# Antibody Fv variants against a Brochothrix immunoglobulin-like protein

The binder covered a strand surface carrying aromatic and small polar side chains, an adjoining loop and an acidic tail. The target was an immunoglobulin-like domain-containing protein from Brochothrix thermosphacta, possibly just one domain of it.

Target sequence: MSTKRPEPPTIKPNPFYENKTGINGKYTGEINHAIAFLNNSAKAKGGTFSNGNFFYYIGSGVTINDKLEIQGYDINSQPVTEKINIEILKATTEEE

Starting Fv: VH: EVQLVESGGGVVQPGGSLRLSCAASGFTSDLGRMSWIRQAPGKGLEWVSGIRRRGNKTYYRDSVKGRFTISRDNSRKTLYLQMNSLRAEDTAVYYCAREDEKYYDSFGLAYWGQGTTVTVSS VL: DIVMTQTPLSLPVTPGEPASISCRSNQDLDDPIYPMSLEWYLQKPGQSPRLLIYKIFLRASGVPDRFSGSGAGTDFTLRISRVEAEDVGVYYCMQSLKRPYTFGQGTKVDIK

Predicted starting complex, target first:
Amino acid sequence: MSTKRPEPPTIKPNPFYENKTGINGKYTGEINHAIAFLNNSAKAKGGTFSNGNFFYYIGSGVTINDKLEIQGYDINSQPVTEKINIEILKATTEEE
Amino acid sequence: EVQLVESGGGVVQPGGSLRLSCAASGFTSDLGRMSWIRQAPGKGLEWVSGIRRRGNKTYYRDSVKGRFTISRDNSRKTLYLQMNSLRAEDTAVYYCAREDEKYYDSFGLAYWGQGTTVTVSS
Amino acid sequence: DIVMTQTPLSLPVTPGEPASISCRSNQDLDDPIYPMSLEWYLQKPGQSPRLLIYKIFLRASGVPDRFSGSGAGTDFTLRISRVEAEDVGVYYCMQSLKRPYTFGQGTKVDIK
Repeated sequence: MSTKRPEPPTIKPNPFYENKTGINGKYTGEINHAIAFLNNSAKAKGGTFSNGNFFYYIGSGVTINDKLEIQGYDINSQPVTEKINIEILKATTEEE
Repeated sequence: EVQLVESGGGVVQPGGSLRLSCAASGFTSDLGRMSWIRQAPGKGLEWVSGIRRRGNKTYYRDSVKGRFTISRDNSRKTLYLQMNSLRAEDTAVYYCAREDEKYYDSFGLAYWGQGTTVTVSS
Repeated sequence: DIVMTQTPLSLPVTPGEPASISCRSNQDLDDPIYPMSLEWYLQKPGQSPRLLIYKIFLRASGVPDRFSGSGAGTDFTLRISRVEAEDVGVYYCMQSLKRPYTFGQGTKVDIK
């Protein structure tokens, strides 16, 4: 059985480096905003989605020992993606 | 109010030297990464050199490498550009600029000084 | 070095109308560690450059919402939804992915 409706939205975050303050990545479909979850605790509604790229400001303090996820929402605040786990990597060696 | 102020520009003959300074004030955190950008008369912007927060790594465009030296004095919140073996093509307004703090994950040049003019002519 | 190419180089505009500036890189700017390393600057006559847009589409502090950025990969656009007289000047894109950072040639925006 085949449908002709658009594919569900996707959100594909890059790995998160522990000294960064933003989650970056790619997305498809219509996503209005996102919520990140830090150790199962929902963070603020946010995120800017434009032309297949997104950025979500999470702030400082995320470490390699944390659990980090993100989920995309439509304009009616209904989730339109799964919660996606974000791999946290050691801080970069550059002080930048 | 946050401010970057360049100084040390002037008129010099080819082969001469100048030292530019950029004084920073009003910033509540360390200055992070900084850069020099130049603009020849009637031309576009050209990134010249950059330096990490601690001064332990420096970067140059190829045309100035070996002639220009970027440095910083963090206790005085001052950035420097030592320019040796100057050539006519180095004639430009020189701007210092500060990248965003690393906590915003951006390398955009968020703060600029007013510029100082370097003229290399015979 | 990454080469940034802007079009058009000269853009006469009518106040109240939209305007767009294109910026193209000769290398893909996608990067898993530092994605979206593209900025836009405005240099008004007699002034230092001012950051307008960073991370392709984020507005810097104090930049009016009539300015927007978009793009991916090698193709990027700055759009002004309704041009105002104060928007005259030279617009530059810059890539900040790899040193040396490099600017486009600039687009001079002027009132017709």

All structures were models, and every binding outcome was predicted from them, never measured. Binder residues carry H: (heavy chain) or L: (light chain), target residues have no prefix, and numbering is sequential along each chain. Each variant was built on and compared with the working design, the best one so far.

## 1. L:M36N

L:Met36, in CDR-L1, lay against Asn24, Asn53 and Phe55. Asparagine here was predicted to diminish binding, and the starting design stayed. No reliable complex emerged, but a short polar amide probably could not replace methionine's flexible, nonpolar reach toward Phe55.

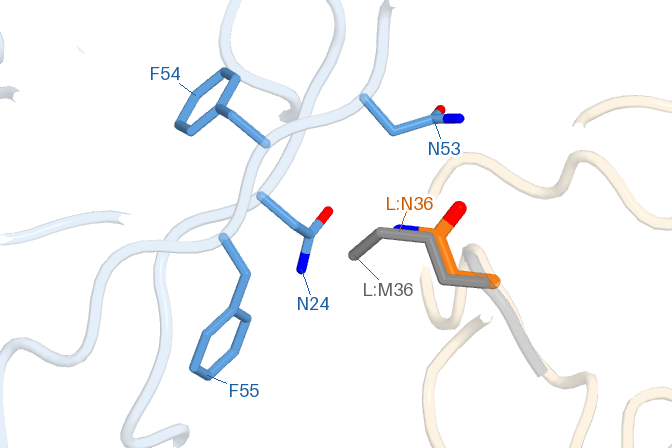
L:M36N near Asn24, Asn53, Phe54 and Phe55, with the old side chain gray, the new one orange and the target's residues blue. The close-ups each come from a single predicted structure, whose polar contacts are dashed; the discussion ignores those that don't recur across predictions.

## 2. H:R52I/L:I33E/L:A60S

H:Arg52, in CDR-H2, packed against Glu94 and Glu95 and formed a salt bridge with Glu96. L:Ile33, in CDR-L1, touched Tyr17 and hydrogen-bonded to Lys20 through its own backbone, while L:Ala60, in CDR-L2, had no lasting contact. The variant was predicted to bind much more tightly and became the working design.

L:Glu33 kept both contacts and added packing and hydrogen bonds with Thr92, including its backbone. H:Ile52 only grazed Glu95, L:Ser60 touched nothing steadily, and L:Asp30 lost a salt bridge to Lys26. A carboxylate anchoring Thr92 was a plausible source of the gain, though no substitution was tested alone.

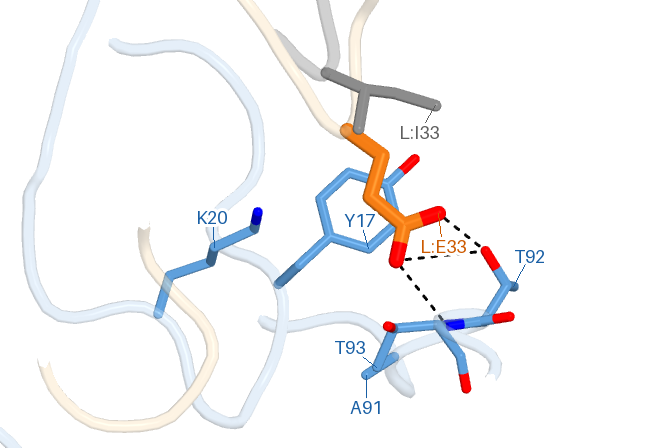
L:I33E with Tyr17, Lys20, Ala91, Thr92 and Thr93.

## 3. H:S106G/L:D31S/L:S37N

H:Ser106, in CDR-H3, and L:Asp31 and L:Ser37, in CDR-L1, had no steady target contacts. The predicted effect was negative, and the substitutions were dropped.

The new residues were equally detached, but contacts shifted nearby. Among other changes, H:Tyr104 gained Phe55 while H:Phe107 lost it, and H:Lys102 left Tyr57. Altered loop shape may have been responsible.

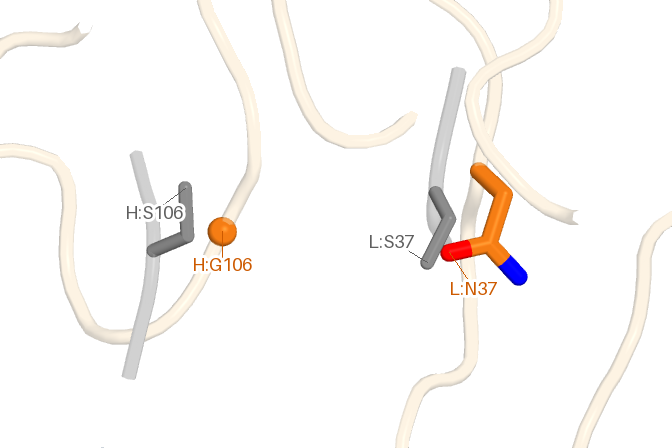
H:S106G and L:S37N, with no target residue close enough to draw.

## 4. H:R53Q/H:Y103H/H:D105Y

H:Arg53, in CDR-H2, brushed Glu95. In CDR-H3, H:Tyr103 rested on Asn19 and Ser60, and H:Asp105 packed against Lys20 and Thr21, hydrogen-bonding to the latter's side chain and backbone. These substitutions were expected to reduce affinity sharply and were not kept.

The model settled on no dependable pose. Replacing a small hydrogen-bonding acid with a bulky ring was one possible cause among the three changes.

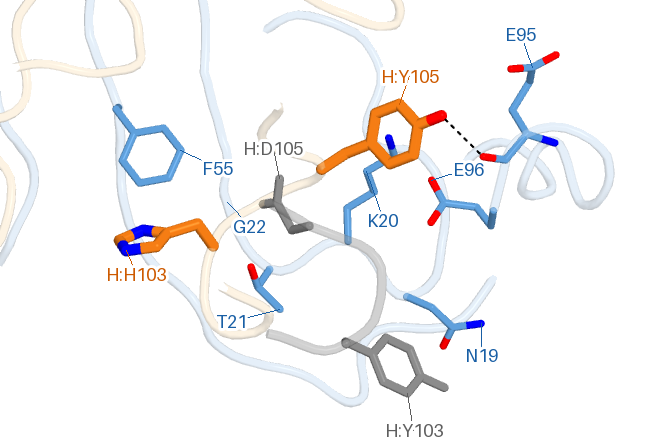
H:D105Y and H:Y103H with Asn19 to Gly22, Phe55, Glu95 and Glu96.

## 5. L:L58N

L:Leu58, in CDR-L2, sat against Thr48 and Phe55. The variant was predicted to bind far more weakly and was discarded. It could not be placed confidently on the target. Asparagine is close to leucine in size but polar, which suggested that this spot needed nonpolar packing.

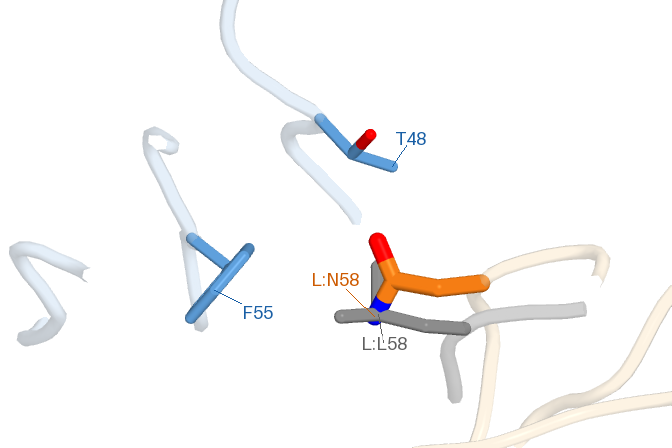
L:L58N beside Thr48 and Phe55.

## 6. H:D105S/L:Y34F/L:F57R

H:Asp105 held Lys20 and Thr21, and L:Tyr34, in CDR-L1, hydrogen-bonded to Thr93. L:Phe57, in CDR-L2, spread across Thr48, Ser50, Asn53, Phe54 and Phe55. The combination was expected to hurt badly, so the working design stood.

No trustworthy pose resulted. The variant removed a carboxylate and a hydroxyl and put a charge in place of a broadly packed ring, and any of these might have mattered.

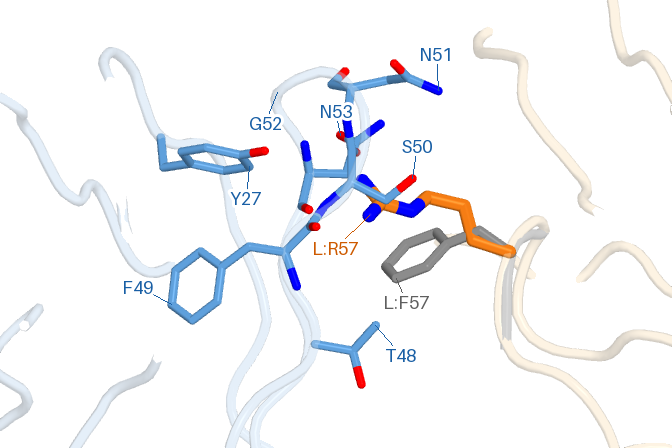
L:F57R, laid onto the earlier design's pose, with Tyr27 and Thr48 to Asn53.

## 7. L:P32D

L:Pro32, in CDR-L1, made only glancing contact with Tyr17. Weaker binding was predicted, and proline stayed.

The aspartate skimmed Pro15 and Tyr17, while H:Lys102 and H:Phe107 both lost Tyr57. Proline restricts the backbone, so it may have served more to shape the loop than to touch the target.

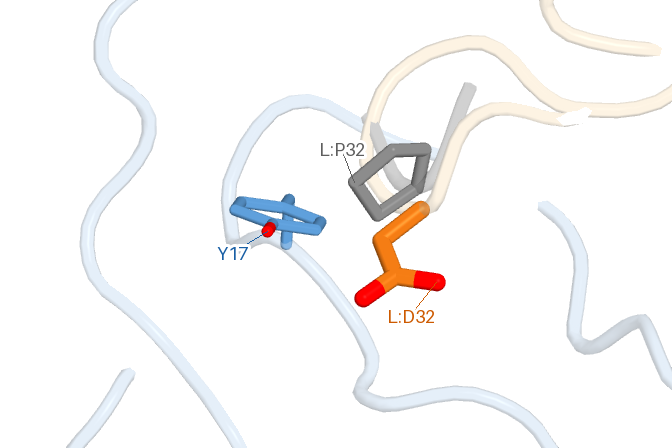
L:P32D next to Tyr17.

## 8. H:I52R/H:F107H

H:Ile52 was at the fringe of Glu95, and H:Phe107, in CDR-H3, packed against Phe55 and Tyr57. The pair was predicted to diminish binding and was not adopted.

The restored arginine touched Glu96 without regaining its salt bridge. H:His107 had no steady contact, H:Lys102 lost Tyr57, and H:Tyr103 lost Asn19. The loss of aromatic packing seemed the likelier cause, though it was not isolated.

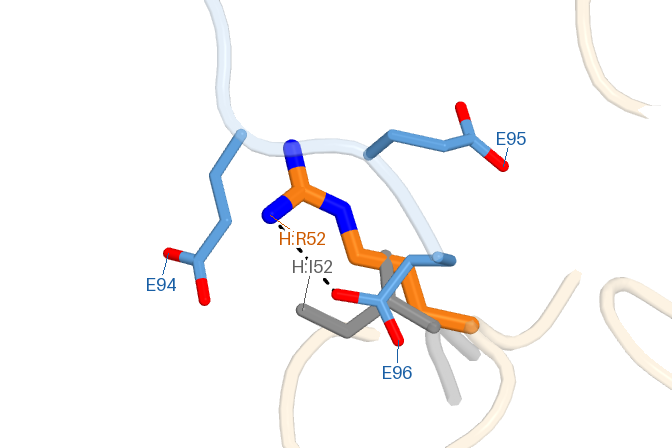
H:I52R near Glu94, Glu95 and Glu96.

## 9. L:P35H/L:L58I

L:Pro35, in CDR-L1, touched Asn24, and L:Leu58 spanned Thr48 and Phe55. The predicted effect was strongly negative, and neither substitution was retained.

L:His35 kept Asn24 and added packing and a hydrogen bond with Asn14. L:Ile58 held Phe55 but no longer reached Thr48, and H:Tyr103 lost Asn19. Isoleucine's different branching or the loss of proline's rigidity could have outweighed the new bond.

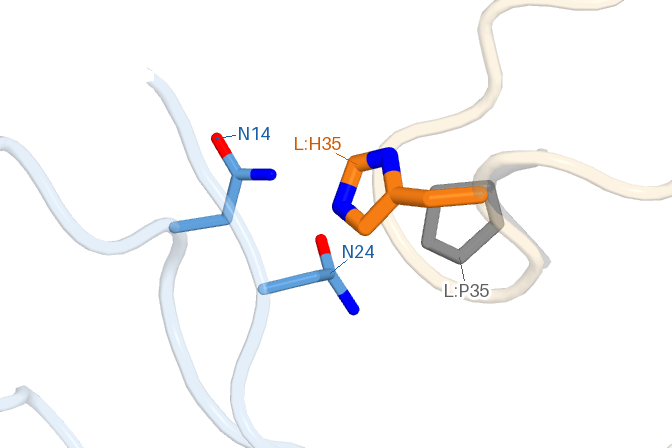
L:P35H with Asn14 and Asn24.

## 10. H:Y104T/H:D105Y/L:E33L

H:Tyr104, in CDR-H3, lay against Asn19 and Glu95, and H:Asp105 against Lys20 and Thr21. L:Glu33 engaged Tyr17, Lys20 and Thr92. A large drop in affinity was predicted, and the variant was set aside.

Its placement on the target was unresolved. An aromatic ring and both hydrogen-bonding carboxylates disappeared together, so the likely costs could not be separated.

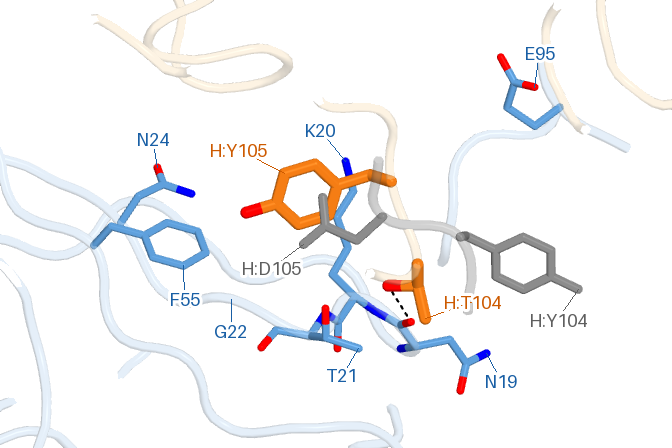
H:D105Y and H:Y104T with Asn19 to Gly22, Asn24, Phe55 and Glu95.

## 11. H:E101Y

H:Glu101, in CDR-H3, sat close to the like charge of Glu95. Tyrosine was expected to leave affinity about the same and was not carried forward.

It hydrogen-bonded to the Glu95 backbone and touched Glu96, while H:Arg53 gained a salt bridge to Glu96 and H:Tyr59 a hydrogen bond to Glu95. However, H:Lys102 lost Tyr57 and H:Asp105 stopped packing on Thr21, perhaps cancelling the gains at the tail.

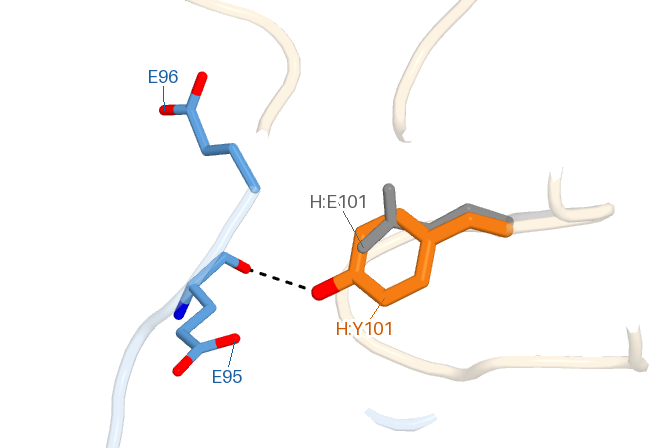
H:E101Y beside Glu95 and Glu96.

## 12. H:D105E

H:Asp105 touched Lys20 and Thr21 and made hydrogen bonds to Thr21. Glutamate was predicted to boost binding, and this variant became the working design.

H:Glu105 kept the Lys20 contact and those bonds, and also bonded to the Gly22 backbone. H:Tyr103 took over the packing on Thr21, while H:Phe107 lost Tyr57 and L:Pro35 lost Asn24. The extra methylene probably let the carboxylate meet the target's backbone more comfortably.

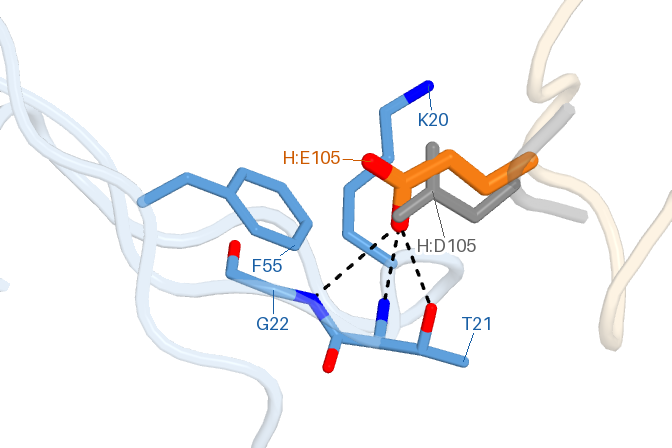
H:D105E with Lys20, Thr21, Gly22 and Phe55.

## 13. H:I52E

H:Ile52 now packed against Glu95. The substitution was expected to reduce affinity, so isoleucine remained. H:Glu52 touched Glu96 but brought its negative charge close to Glu95, making repulsion from the acidic tail the likely reason.

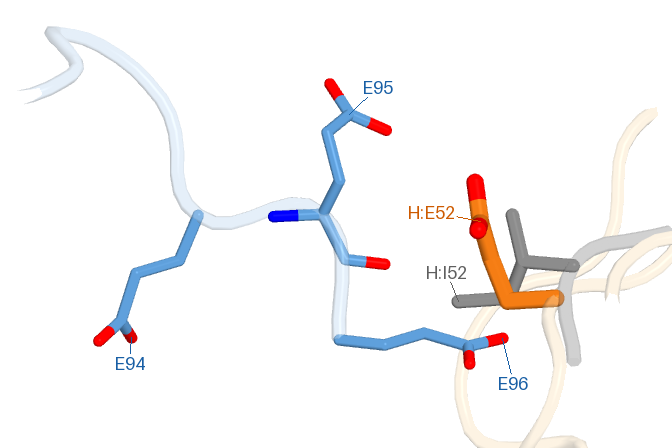
H:I52E near Glu94, Glu95 and Glu96.

## 14. H:R54Y/H:K102M/L:R99K

H:Arg54, in CDR-H2, touched Glu96, and H:Lys102, in CDR-H3, touched Tyr57. L:Arg99, in CDR-L3, formed a salt bridge with Glu95. The variant was predicted to bind more weakly and was not kept.

H:Tyr54 had no lasting contact, H:Met102 kept Tyr57 and added Thr21, and L:Lys99 preserved the salt bridge. Removing two positive charges may have lessened attraction to the acidic tail, but no single cause was established.

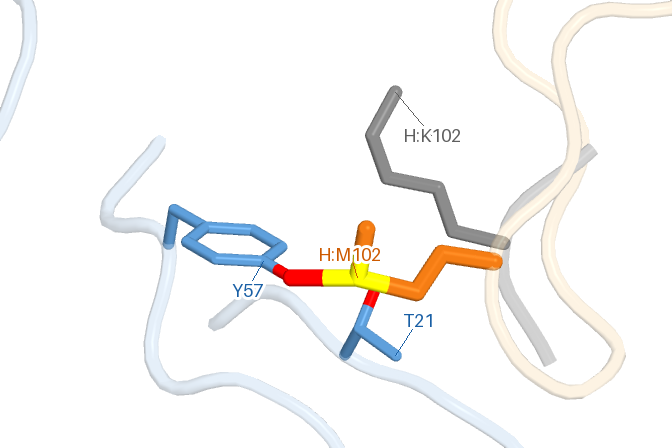
H:K102M with Thr21 and Tyr57.

## 15. H:E101L/L:Y34N

In this working design, H:Glu101 had no steady contact and L:Tyr34 packed against Lys20. The pair was expected to enhance affinity, and both substitutions entered the working design.

L:Asn34 hydrogen-bonded to Lys20, as L:Glu33 gave up its backbone bond to that residue, and H:Leu101 grazed Glu96. H:Arg33 gained a bond to the Glu95 backbone, H:Arg53 reached Glu96, and H:Phe107 recovered Tyr57. Either the new amide or the removal of an acid near the tail could have contributed, although removing that acid with H:E101Y had made little predicted difference.

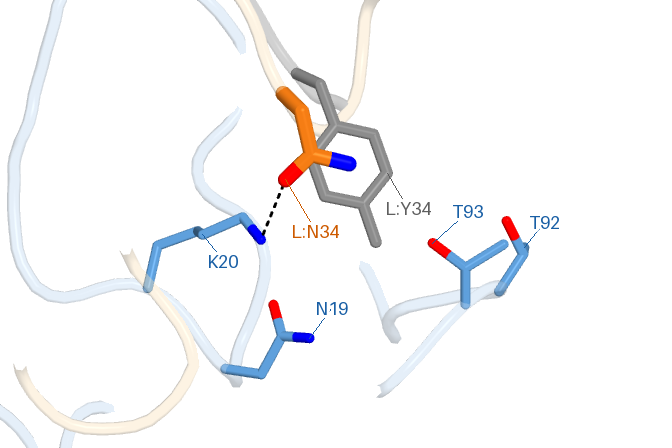
L:Y34N with Asn19, Lys20, Thr92 and Thr93.

## 16. H:R54K

H:Arg54 rested against Glu96. Lysine was predicted to have essentially no effect on binding, and arginine stayed. H:Lys54 made only faint contact with Glu96, suggesting that close packing mattered little here when the charge was kept.

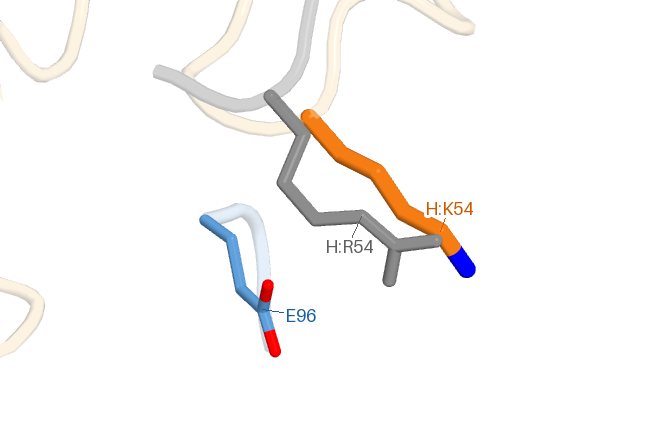
H:R54K beside Glu96.

## 17. H:R54W/L:L58H

H:Arg54 touched Glu96, and L:Leu58 touched Thr48 and Phe55. Together the substitutions were predicted to diminish binding greatly, and both were dropped.

H:Trp54 packed against Glu95 and bonded to its backbone, and neighbouring contacts with the tail were reshuffled. L:His58 kept both of leucine's partners. The contacts did not explain so large a loss, though a polar ring at L:58 was suspect given the earlier variants there.

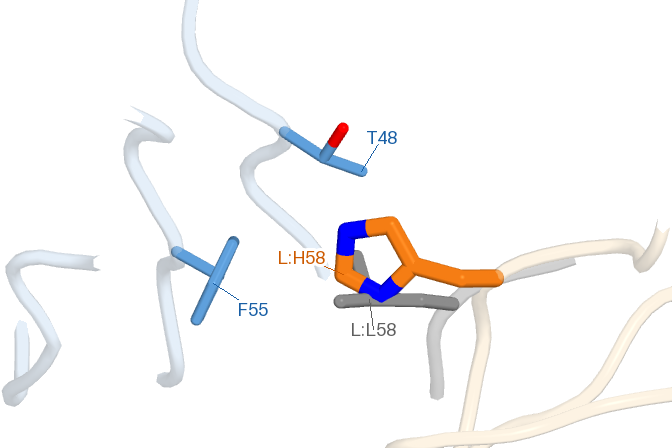
L:L58H with Thr48 and Phe55.

## 18. L:L58Y

L:Leu58 again lay against Thr48 and Phe55. Tyrosine was expected to hurt substantially, and leucine was retained.

L:Tyr58 kept both contacts, added Phe54 and hydrogen-bonded to the Phe54 and Phe55 backbone, while H:Arg54 gained a salt bridge to Glu96. Yet L:Met36 lost Phe55, H:Phe107 lost Tyr57, and L:Glu33 lost a bond to the Thr93 backbone. The larger ring probably disturbed the surrounding fit. With the other replacements, this suggested that the site favored leucine's shape as well as its nonpolar character.

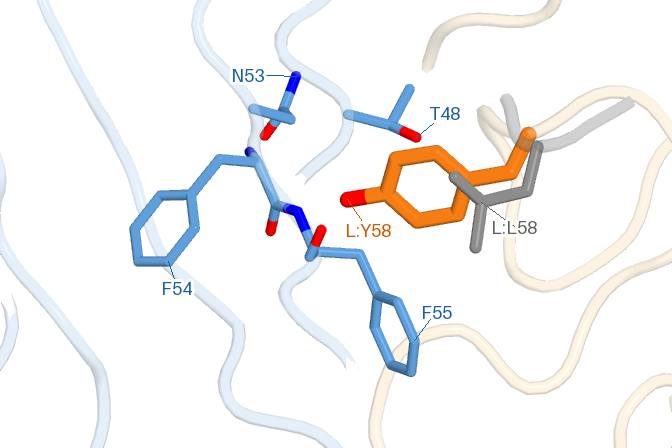
L:L58Y with Thr48, Asn53, Phe54 and Phe55.

## The final design and what the target favored

The best design was variant 15, carrying H:R52I/H:E101L/H:D105E/L:I33E/L:Y34N/L:A60S. It had a confidently modelled interface and was predicted to bind much more tightly than the starting Fv.

Final Fv: VH: EVQLVESGGGVVQPGGSLRLSCAASGFTSDLGRMSWIRQAPGKGLEWVSGIIRRGNKTYYRDSVKGRFTISRDNSRKTLYLQMNSLRAEDTAVYYCAREDLKYYESFGLAYWGQGTTVTVSS VL: DIVMTQTPLSLPVTPGEPASISCRSNQDLDDPENPMSLEWYLQKPGQSPRLLIYKIFLRSSGVPDRFSGSGAGTDFTLRISRVEAEDVGVYYCMQSLKRPYTFGQGTKVDIK

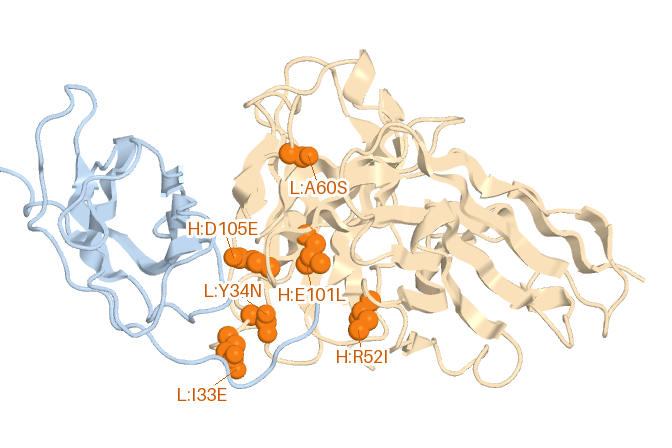
The whole final complex, with the target pale blue, the binder pale orange and side chains that differ from the start as orange spheres.

On the strands around Phe55, the predictions favored closely fitting nonpolar side chains. Leucine at L:58 and methionine at L:36 had the most direct support, with phenylalanines at L:57 and H:107 completing the patch.

Around Asn19 to Gly22, they favored a glutamate at H:105 bonding to the target's backbone, with H:Tyr103 and H:Tyr104 packed alongside. L:Glu33, bonded to Thr92 and Thr93, and L:Asn34, bonded to Lys20, also suited the surface, though each arrived with other substitutions. The acidic tail was met by arginines at H:33, H:53, H:54 and L:99, with lysine tolerated at H:54 and uncharged residues at H:52 and H:101.

The predictions argued against replacing L:Leu58, putting a short polar residue at L:36, placing an acid at H:52, or trading L:Pro32 for aspartate. Extra hydrogen bonds were no guarantee of a predicted gain, particularly when established packing was lost elsewhere.